# Substitutions in a minibinder against RuvC

The target was the bacterial crossover junction endodeoxyribonuclease RuvC.

Target sequence: MMRVLGIDPGSETTGWGVVEGDGRRYHLIEYGTVKAPARERFSARLLKISDGLEEIIARLQPDACSIEEAFYATNVKVALKLGQVRGVALLVAERAGVEIFEYSPRLVKQTVVGYGNAEKHQVQEMVRVLLNLREVPQPHDAADALALAICYFHHAGISQKVLAAEARVKPSPSVTATRRRIPR

Starting binder: EEEIQRIFAKLFQSLYDDPEEVAKTLKELLSLFAKEIKNKKVSAEKKLQYRFTYYSLKIALRNVEQ

The two are predicted to dock like this:
Amino acid sequence: MMRVLGIDPGSETTGWGVVEGDGRRYHLIEYGTVKAPARERFSARLLKISDGLEEIIARLQPDACSIEEAFYATNVKVALKLGQVRGVALLVAERAGVEIFEYSPRLVKQTVVGYGNAEKHQVQEMVRVLLNLREVPQPHDAADALALAICYFHHAGISQKVLAAEARVKPSPSVTATRRRIPR
Amino acid sequence: EEEIQRIFAKLFQSLYDDPEEVAKTLKELLSLFAKEIKNKKVSAEKKLQYRFTYYSLKIALRNVEQ
Repeated sequence: MMRVLGIDPGSETTGWGVVEGDGRRYHLIEYGTVKAPARERFSARLLKISDGLEEIIARLQPDACSIEEAFYATNVKVALKLGQVRGVALLVAERAGVEIFEYSPRLVKQTVVGYGNAEKHQVQEMVRVLLNLREVPQPHDAADALALAICYFHHAGISQKVLAAEARVKPSPSVTATRRRIPR
Repeated sequence: EEEIQRIFAKLFQSLYDDPEEVAKTLKELLSLFAKEIKNKKVSAEKKLQYRFTYYSLKIALRNVEQ
């Protein structure tokens, strides 16, 4: 059984969700948010996010963390803030010895919904269906974090089987692997 | 691809209204992706993406039919 923590970084609200499973099935453990009020100094908000994620990792003991890949934003100030929050999340996970996986928004949509330009609400609706829930998790930041955790189970289990089957033909998926860590 | 997106649109229109139509539409999508995964003209990279989606659709169908 693997326990995966998904993290949706946000400067005021960071979504998180924990899913547990194996190569055939998974289920919801817990989800929520770490809130850092906008009126506080940004450095104090980063500390609250760090402390909240640290508490979650210590309590729920995930084996891996899934986080959204770094992305371009048209607003430089927004992009820099999110980059700093993302950096805090990565540091906390790394310090705790949690293995880190990154997924682009397009790949999450392709995996969870079925096509890469799906709308956010479609991702959130599929999270409800895939986890067998009665309602979409609230707030939607938590649903987005759960989508990242779900993405792990689909990629880790299926990728190993597919890569093994295709090793006889062409075992060079370098473009896919580099895309996981290089944003465009 | 355009056909796949149209079937997904139908799926999302029915999610809260008609569980039997949801299950039917999921089965149509599963059939299409299973065919594309075996299609010799589809690249290995695209087949991998289709397998991720296929797995999602299988779980979704199982949950809807419970």

All structures and binding outcomes here were computed, and none was measured.

## 1. Ala60 to Val

Ala60, in the binder's third helix, only grazed target Met126, Val129 and Leu130. With Val there, predicted affinity fell below that of the reference, which at this point was the starting design.

The variant could not be placed reliably on the target. A plausible reading is that the branched Val needed more room than this spot allowed.

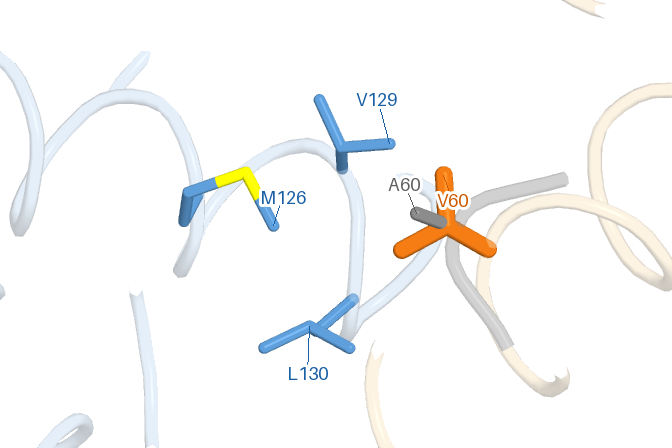
Binder Ala60 to Val beside target Met126, Val129 and Leu130, with the old side chain gray, the new one orange and target residues blue. In every panel, a dashed line is a polar contact in that particular model; some don't hold up in repeat predictions, and the text doesn't count them.

## 2. Phe12 to Tyr, Asn63 to Trp

Phe12, in the binder's first helix, rested against target Val113, Gln122, Glu125 and Met126. Asn63, in the third, hydrogen-bonded to the backbone of target Val129 and Leu130 and touched Asn132. The predicted effect on binding was unfavorable.

No dependable complex emerged. Trp cannot reproduce the hydrogen bonding of a small amide, and Tyr adds a hydroxyl to a packed ring, so either could have been responsible.

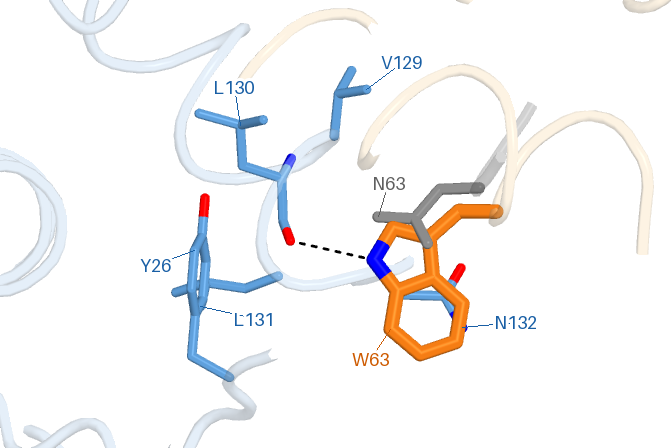
Binder Asn63 to Trp, with target Val129, Leu130 and Asn132.

## 3. Phe12 to Gly, Glu45 to Gln, Phe52 to Asn, Arg62 to Trp

Along with Phe12, three residues of the binder's third helix changed. Glu45 had no stable contact, Phe52 lay against target Thr111, His154, His155 and Ile158, and Arg62 sat near the like-charged target Arg25. Together, the substitutions decreased predicted affinity.

The binding geometry became uncertain. Removing both aromatic rings probably cost much of the packing, though neither loss was tested alone.

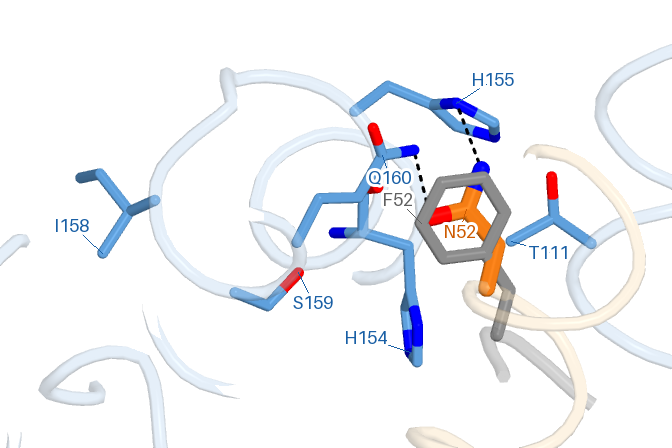
Binder Phe52 to Asn, with target Thr111, His154, His155 and Ile158.

## 4. Phe12 to Met, Tyr16 to Phe, Phe52 to Tyr

This variant altered the same two rings plus binder Tyr16, a loop residue that touched target Glu125 and hydrogen-bonded to Arg128. It was predicted to underperform the reference.

Met12 kept only target Gln122 and Met126, Phe16 lost target Arg128, and Tyr52 traded target His154 for Leu107. Thinner packing and the missing Tyr16 hydroxyl may both have contributed.

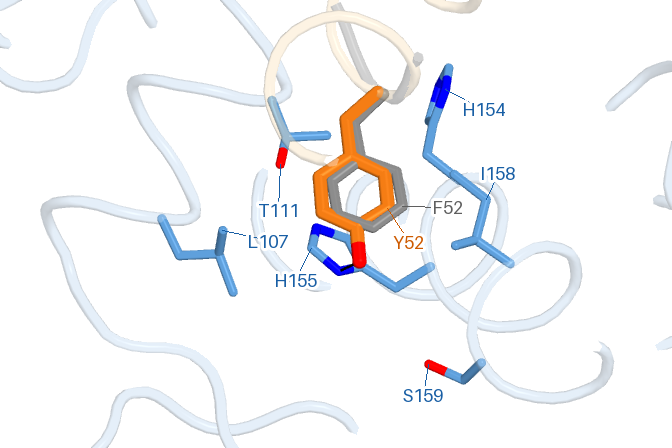
Binder Phe52 to Tyr, with target Leu107, Thr111, His154 and His155.

## 5. Phe12 to Gln, Arg51 to Tyr, Ile59 to Val

Binder Phe12 changed together with two third-helix residues: Arg51, which touched target Ile158, and Ile59, which sat against target Tyr26 and Leu130. The prediction: a worse binder.

Without a reliable complex, the reason stayed open. A polar Gln and a shorter Val would both be expected to bury less hydrophobic surface.

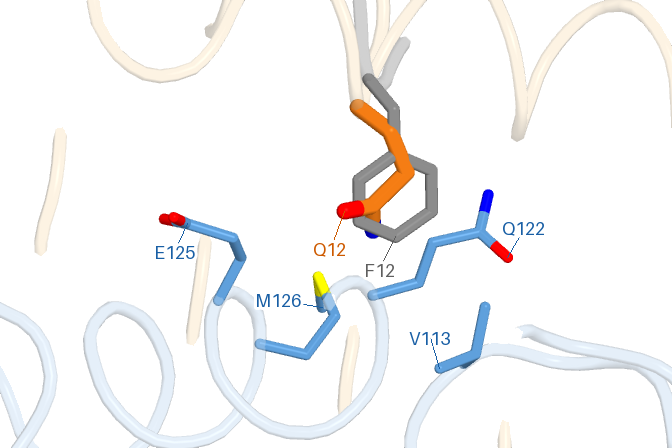
Binder Phe12 to Gln, with target Val113, Gln122, Glu125 and Met126.

## 6. Arg51 to Gly, Ala60 to Val, Val64 to Ala

On the binder's third helix, Arg51 met target Ile158, while Ala60 and Val64 both brushed target Val129. In the model, these substitutions appeared to leave the design worse at binding.

Again there was no trustworthy placement. Val60 had done that by itself, and Gly may also have loosened the helix.

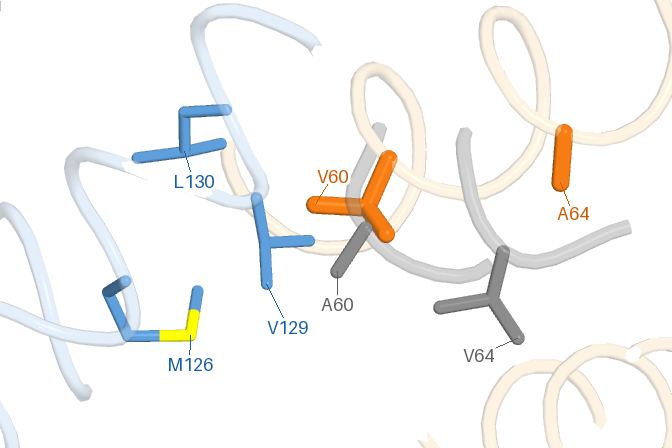
Binder Ala60 to Val and Val64 to Ala, with target Met126, Val129 and Leu130.

## 7. Gln49 to Met, Phe52 to His

Binder Gln49, in the third helix, leaned on target Gln110, and Phe52 covered the patch around target His154 and His155. Predicted affinity improved, and this variant became the reference.

Met49 kept the contact with target Gln110. His52 packed less widely than Phe but hydrogen-bonded to target His155 and the backbone of His154. A polar ring may suit this histidine pair, although Met49 could share the credit.

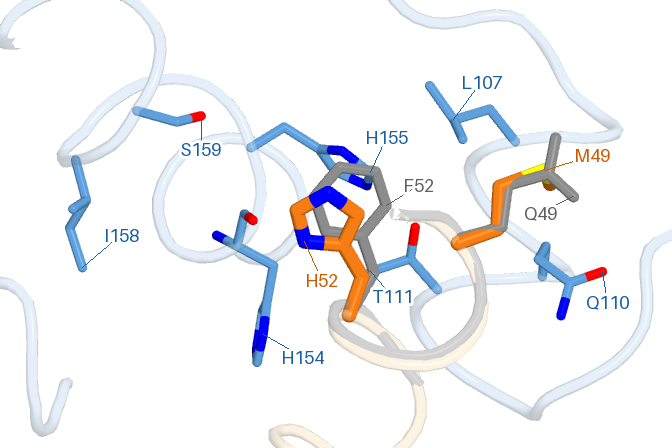
Binder Phe52 to His and Gln49 to Met, with target Gln110, His154 and His155.

## 8. Phe8 to Tyr

Phe8, in the binder's first helix, lay along target Val113, Gly114 and Tyr115. The computed effect on binding was strongly favorable, and Tyr8 was carried forward.

The ring kept its packing and gained a hydrogen bond to the backbone of target Val113. As this was the only substitution, the gain belonged to Tyr8, most likely because its hydroxyl found a partner without sacrificing the ring's contacts.

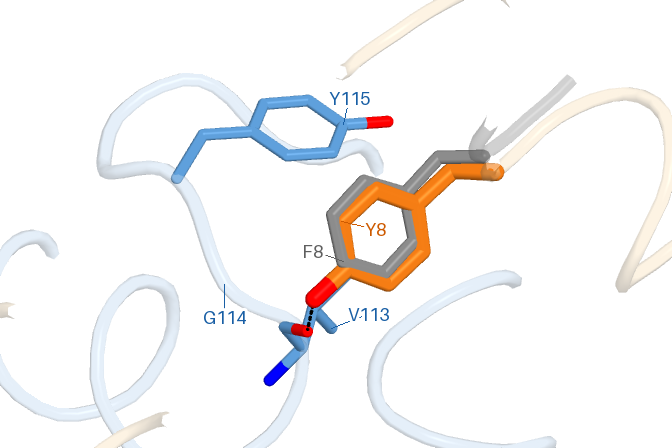
Binder Phe8 to Tyr, with target Val113, Gly114 and Tyr115.

## 9. Tyr16 to Arg, Ser56 to Asn

Binder Tyr16 now hydrogen-bonded to both target Glu125 and Arg128. Ser56, in the third helix, bonded to target His154 and the backbone of Thr111. The pair of substitutions decreased modelled affinity.

Arg16 formed a salt bridge with target Glu125, which binder Leu15 stopped touching. Asn56 kept the serine's partners and added target Tyr26 and Leu130. The new contacts did not explain the decline, though burying a larger polar group may have been costly.

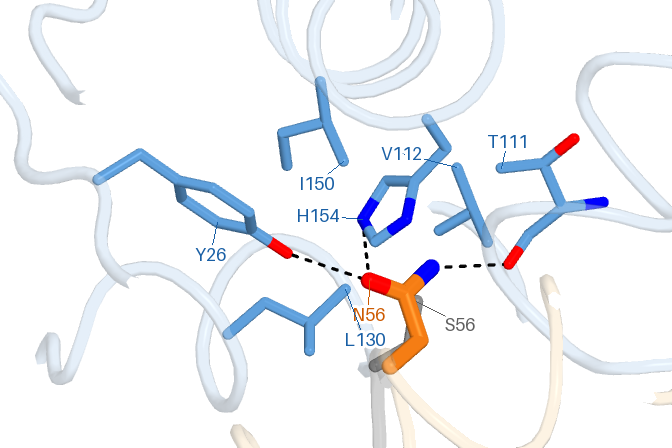
Binder Ser56 to Asn, with target Tyr26, Thr111, Leu130 and His154.

## 10. Gln5 to Met, Phe12 to Tyr

In the binder's first helix, Gln5 skimmed target Tyr115 and Asn117, and Phe12 occupied its patch around target Met126. The variant was predicted to fall far short of the reference.

Met5 settled against target Tyr115, but Tyr12 lost target Glu125. Farther away, binder Tyr55 and Ser56 let go of target His154, and Tyr55 also of target Gly23. The added hydroxyl may have shifted how the binder sat, but it was not tested separately.

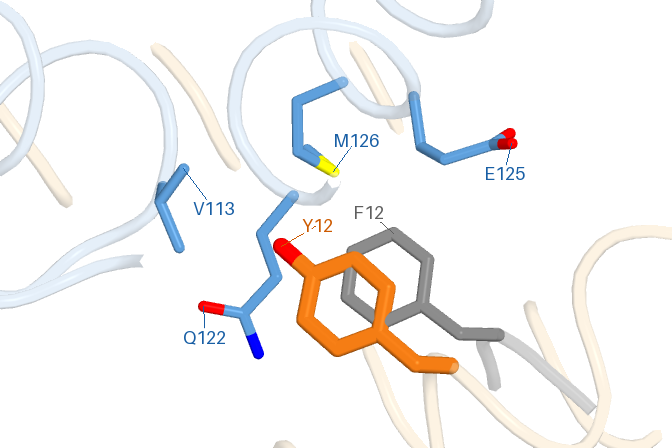
Binder Phe12 to Tyr, with target Val113, Gln122, Glu125 and Met126.

## 11. Arg62 to Glu

Binder Arg62 hydrogen-bonded to the backbone of target Arg24, close to the positive charge of target Arg25. The prediction for reversing its charge: essentially no change in binding. The reference kept Arg62.

Glu62 made a salt bridge with target Arg25, and binder Asn63 gained a hydrogen bond to it. However, binder Tyr55 and Ser56 lost the same contacts as in variant 10, so gains and losses probably cancelled.

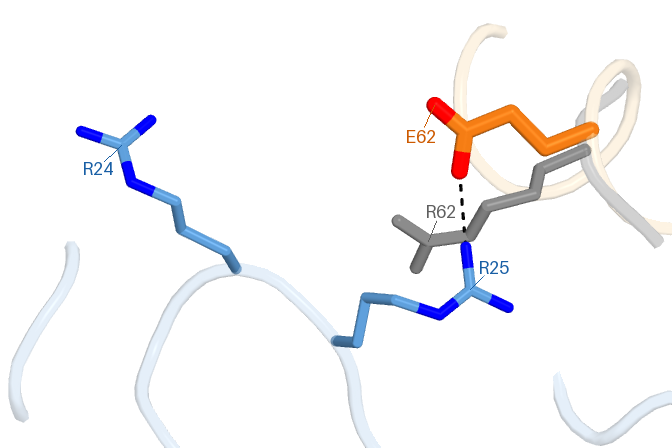
Binder Arg62 to Glu, with target Arg24 and Arg25.

## 12. Gln5 to Phe, Leu11 to Tyr, Ala60 to Val

All three binder residues made only light contact: Gln5 with target Tyr115 and Asn117, first-helix Leu11 with target Met126, and Ala60 with that methionine and its neighbors. In the model, enlarging them left the design much worse at binding.

No credible arrangement was found, as with the earlier Val60 variants. The new aromatics may have added crowding.

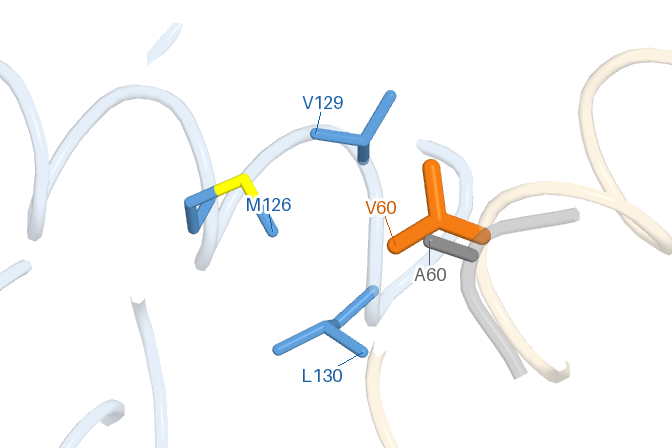
Binder Ala60 to Val, with target Met126, Val129 and Leu130.

## 13. Gln5 to Arg, His52 to Phe, Thr53 to Asn, Tyr55 to Ala

Besides the peripheral Gln5, this variant changed three hydrogen-bonding residues of the binder's third helix. His52 engaged target His154 and His155, Thr53 held the side chain and backbone of target Gln110, and Tyr55 reached the backbone of target Gly23 and Arg24. Predicted affinity diminished.

Arg5 gained a hydrogen bond to target Asn117, and binder Met49 reached target His155. Against that, Phe52 offered only packing, Asn53 kept only the backbone bond, and Ala55 had no lasting contact. The lost polar interactions probably outweighed the gains.

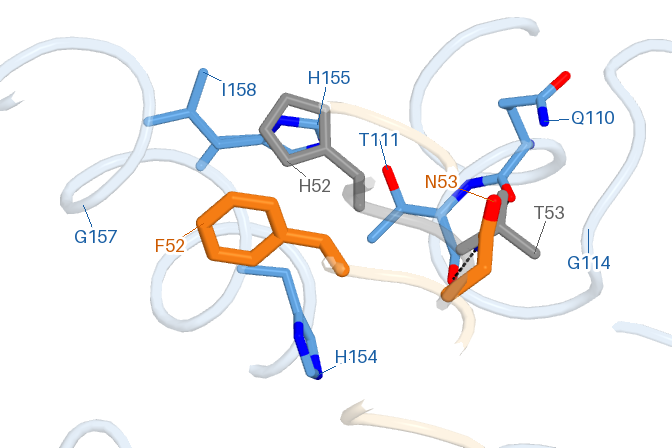
Binder His52 to Phe and Thr53 to Asn, with target Gln110, Gly114, His154 and His155.

## 14. Phe12 to Met, Arg62 to Gln

Binder Phe12 bridged target Val113 and the helix bearing Met126, while Arg62 bonded to the backbone of target Arg24. The expected effect on binding was unfavorable.

Met12 no longer reached target Val113, and Gln62 made no stable contact. Since position 62 had tolerated Glu, the missing ring seemed the likelier cause.

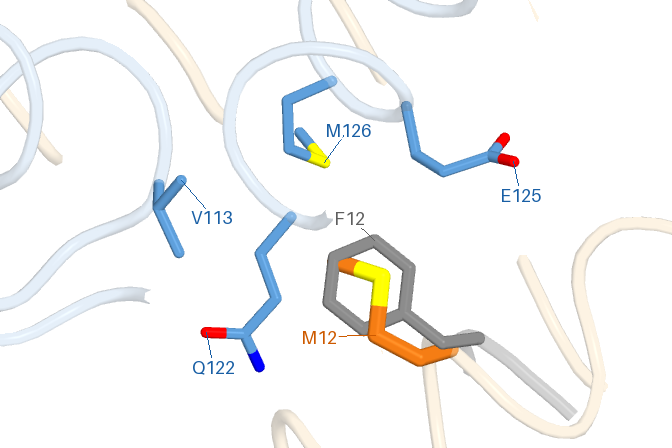
Binder Phe12 to Met, with target Val113, Gln122, Glu125 and Met126.

## 15. Gln5 to Arg, Glu21 to Arg, Tyr55 to Ala

Binder Gln5 skimmed target Tyr115 and Asn117, second-helix Glu21 had no stable contact, and Tyr55 engaged target Gly23, Arg24 and His154. These substitutions increased predicted affinity, and all three entered the reference.

The contacts did not explain why: Arg5 only grazed target Asn117, Ala55 only grazed target His154, and Arg21 found no partner. Because Arg5 and Ala55 had also appeared in variant 13, that decline more likely came from position 52 or 53.

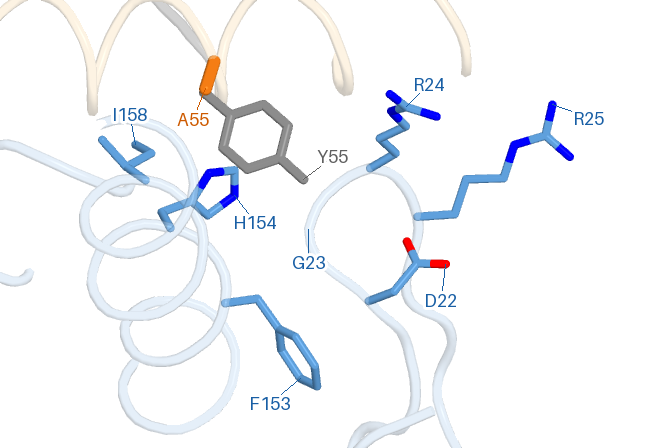
Binder Tyr55 to Ala, with target Gly23, Arg24 and His154.

## 16. Ala9 to Gly, Tyr16 to Arg, Val22 to Ser, Lys40 to Pro

Of these binder residues, only Tyr16 consistently touched the target, at Glu125 and Arg128. Ala9 lay in the first helix, Val22 in the second and Lys40 in a loop. The variant was predicted to outbind the reference and replaced it.

Arg16 formed a salt bridge with target Glu135, despite the nearby positive charge of target Arg128. Binder Leu15 gained packing against target Val129 and a hydrogen bond from its own backbone to target Arg128. Arg16 had a different partner than in variant 9, which may have helped, but no substitution was isolated.

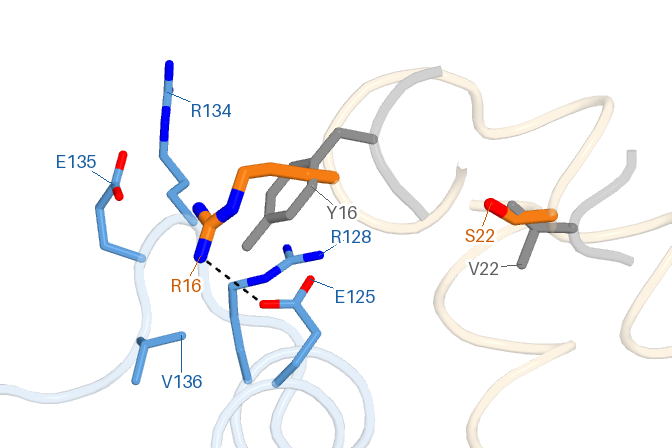
Binder Tyr16 to Arg and Val22 to Ser, with target Glu125, Arg128 and Glu135.

## 17. Ser56 to Asn, Leu57 to Val, Arg62 to Glu

In the binder's third helix, Ser56 bonded to target Thr111 and His154, Leu57 brushed target Val113, and Arg62 bonded to target Arg24. The prediction: a worse binder.

Asn56 bonded to the backbone of target Thr111 and Val112 and touched Leu130, but lost His154. Val57 and Glu62 had no stable contacts. Both variants containing Asn56 had declined, suggesting that this site suited the smaller Ser.

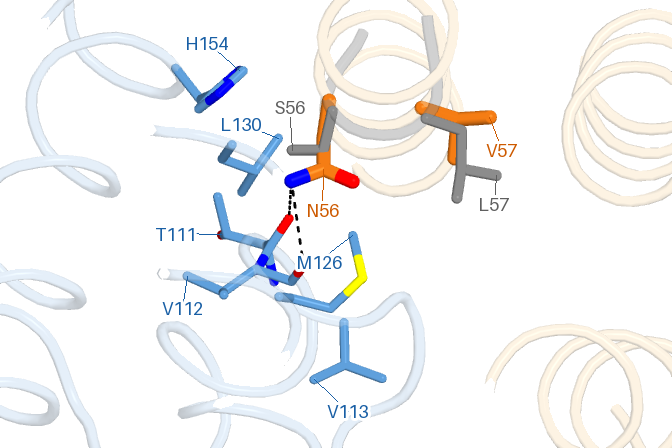
Binder Ser56 to Asn and Leu57 to Val, with target Thr111, Val112, Val113 and His154.

## The best design and what the predictions favor

Variant 16 was the best overall, with a confidently modelled interface and far better predicted binding than the start. It carried Arg5, Tyr8, Gly9, Arg16, Arg21, Ser22, Pro40, Met49, His52 and Ala55.

Final binder: EEEIRRIYGKLFQSLRDDPERSAKTLKELLSLFAKEIKNPKVSAEKKLMYRHTYASLKIALRNVEQ

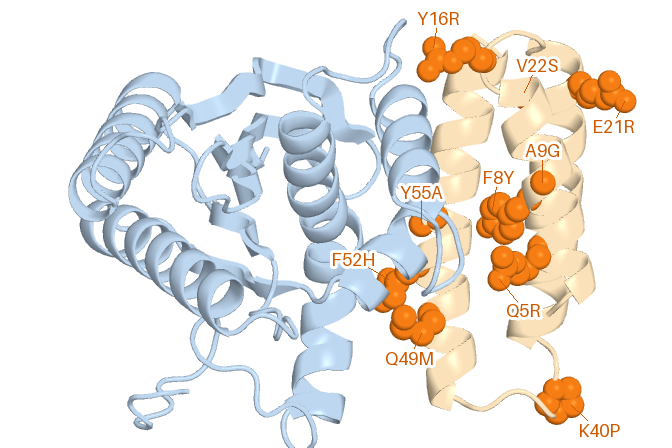
The final complex, with the target pale blue, the binder pale orange and side chains that differ from the start as orange spheres.

On the binder's first helix, the predictions favor two aromatic anchors. Tyr8, which hydrogen-bonds to the backbone of target Val113, has the clearest support. Position 12 appears to need Phe against target Val113 and Met126: every variant replacing it fared worse, though always with other substitutions. Nearby, Leu15 against target Val129 and Arg16 paired with target Glu135 extend the interface.

On the third helix, they favor compact hydrogen-bonding side chains: His52 for target His154 and His155, Thr53 for target Gln110, Ser56 for target Thr111 and His154, and Asn63 for the backbone of target Val129 and Leu130. Binder Met49 and Ile59 supply hydrophobic packing. These preferences rest on combined substitutions and are less certain. Position 55 can do without a ring, and position 62 accepts either charge.

The predictions argue most directly against Val at binder position 60, where light contact apparently did not mean spare room. More tentatively, they argue against replacing Phe12, enlarging Ser56, or giving up the hydrogen bonds of His52 and Thr53.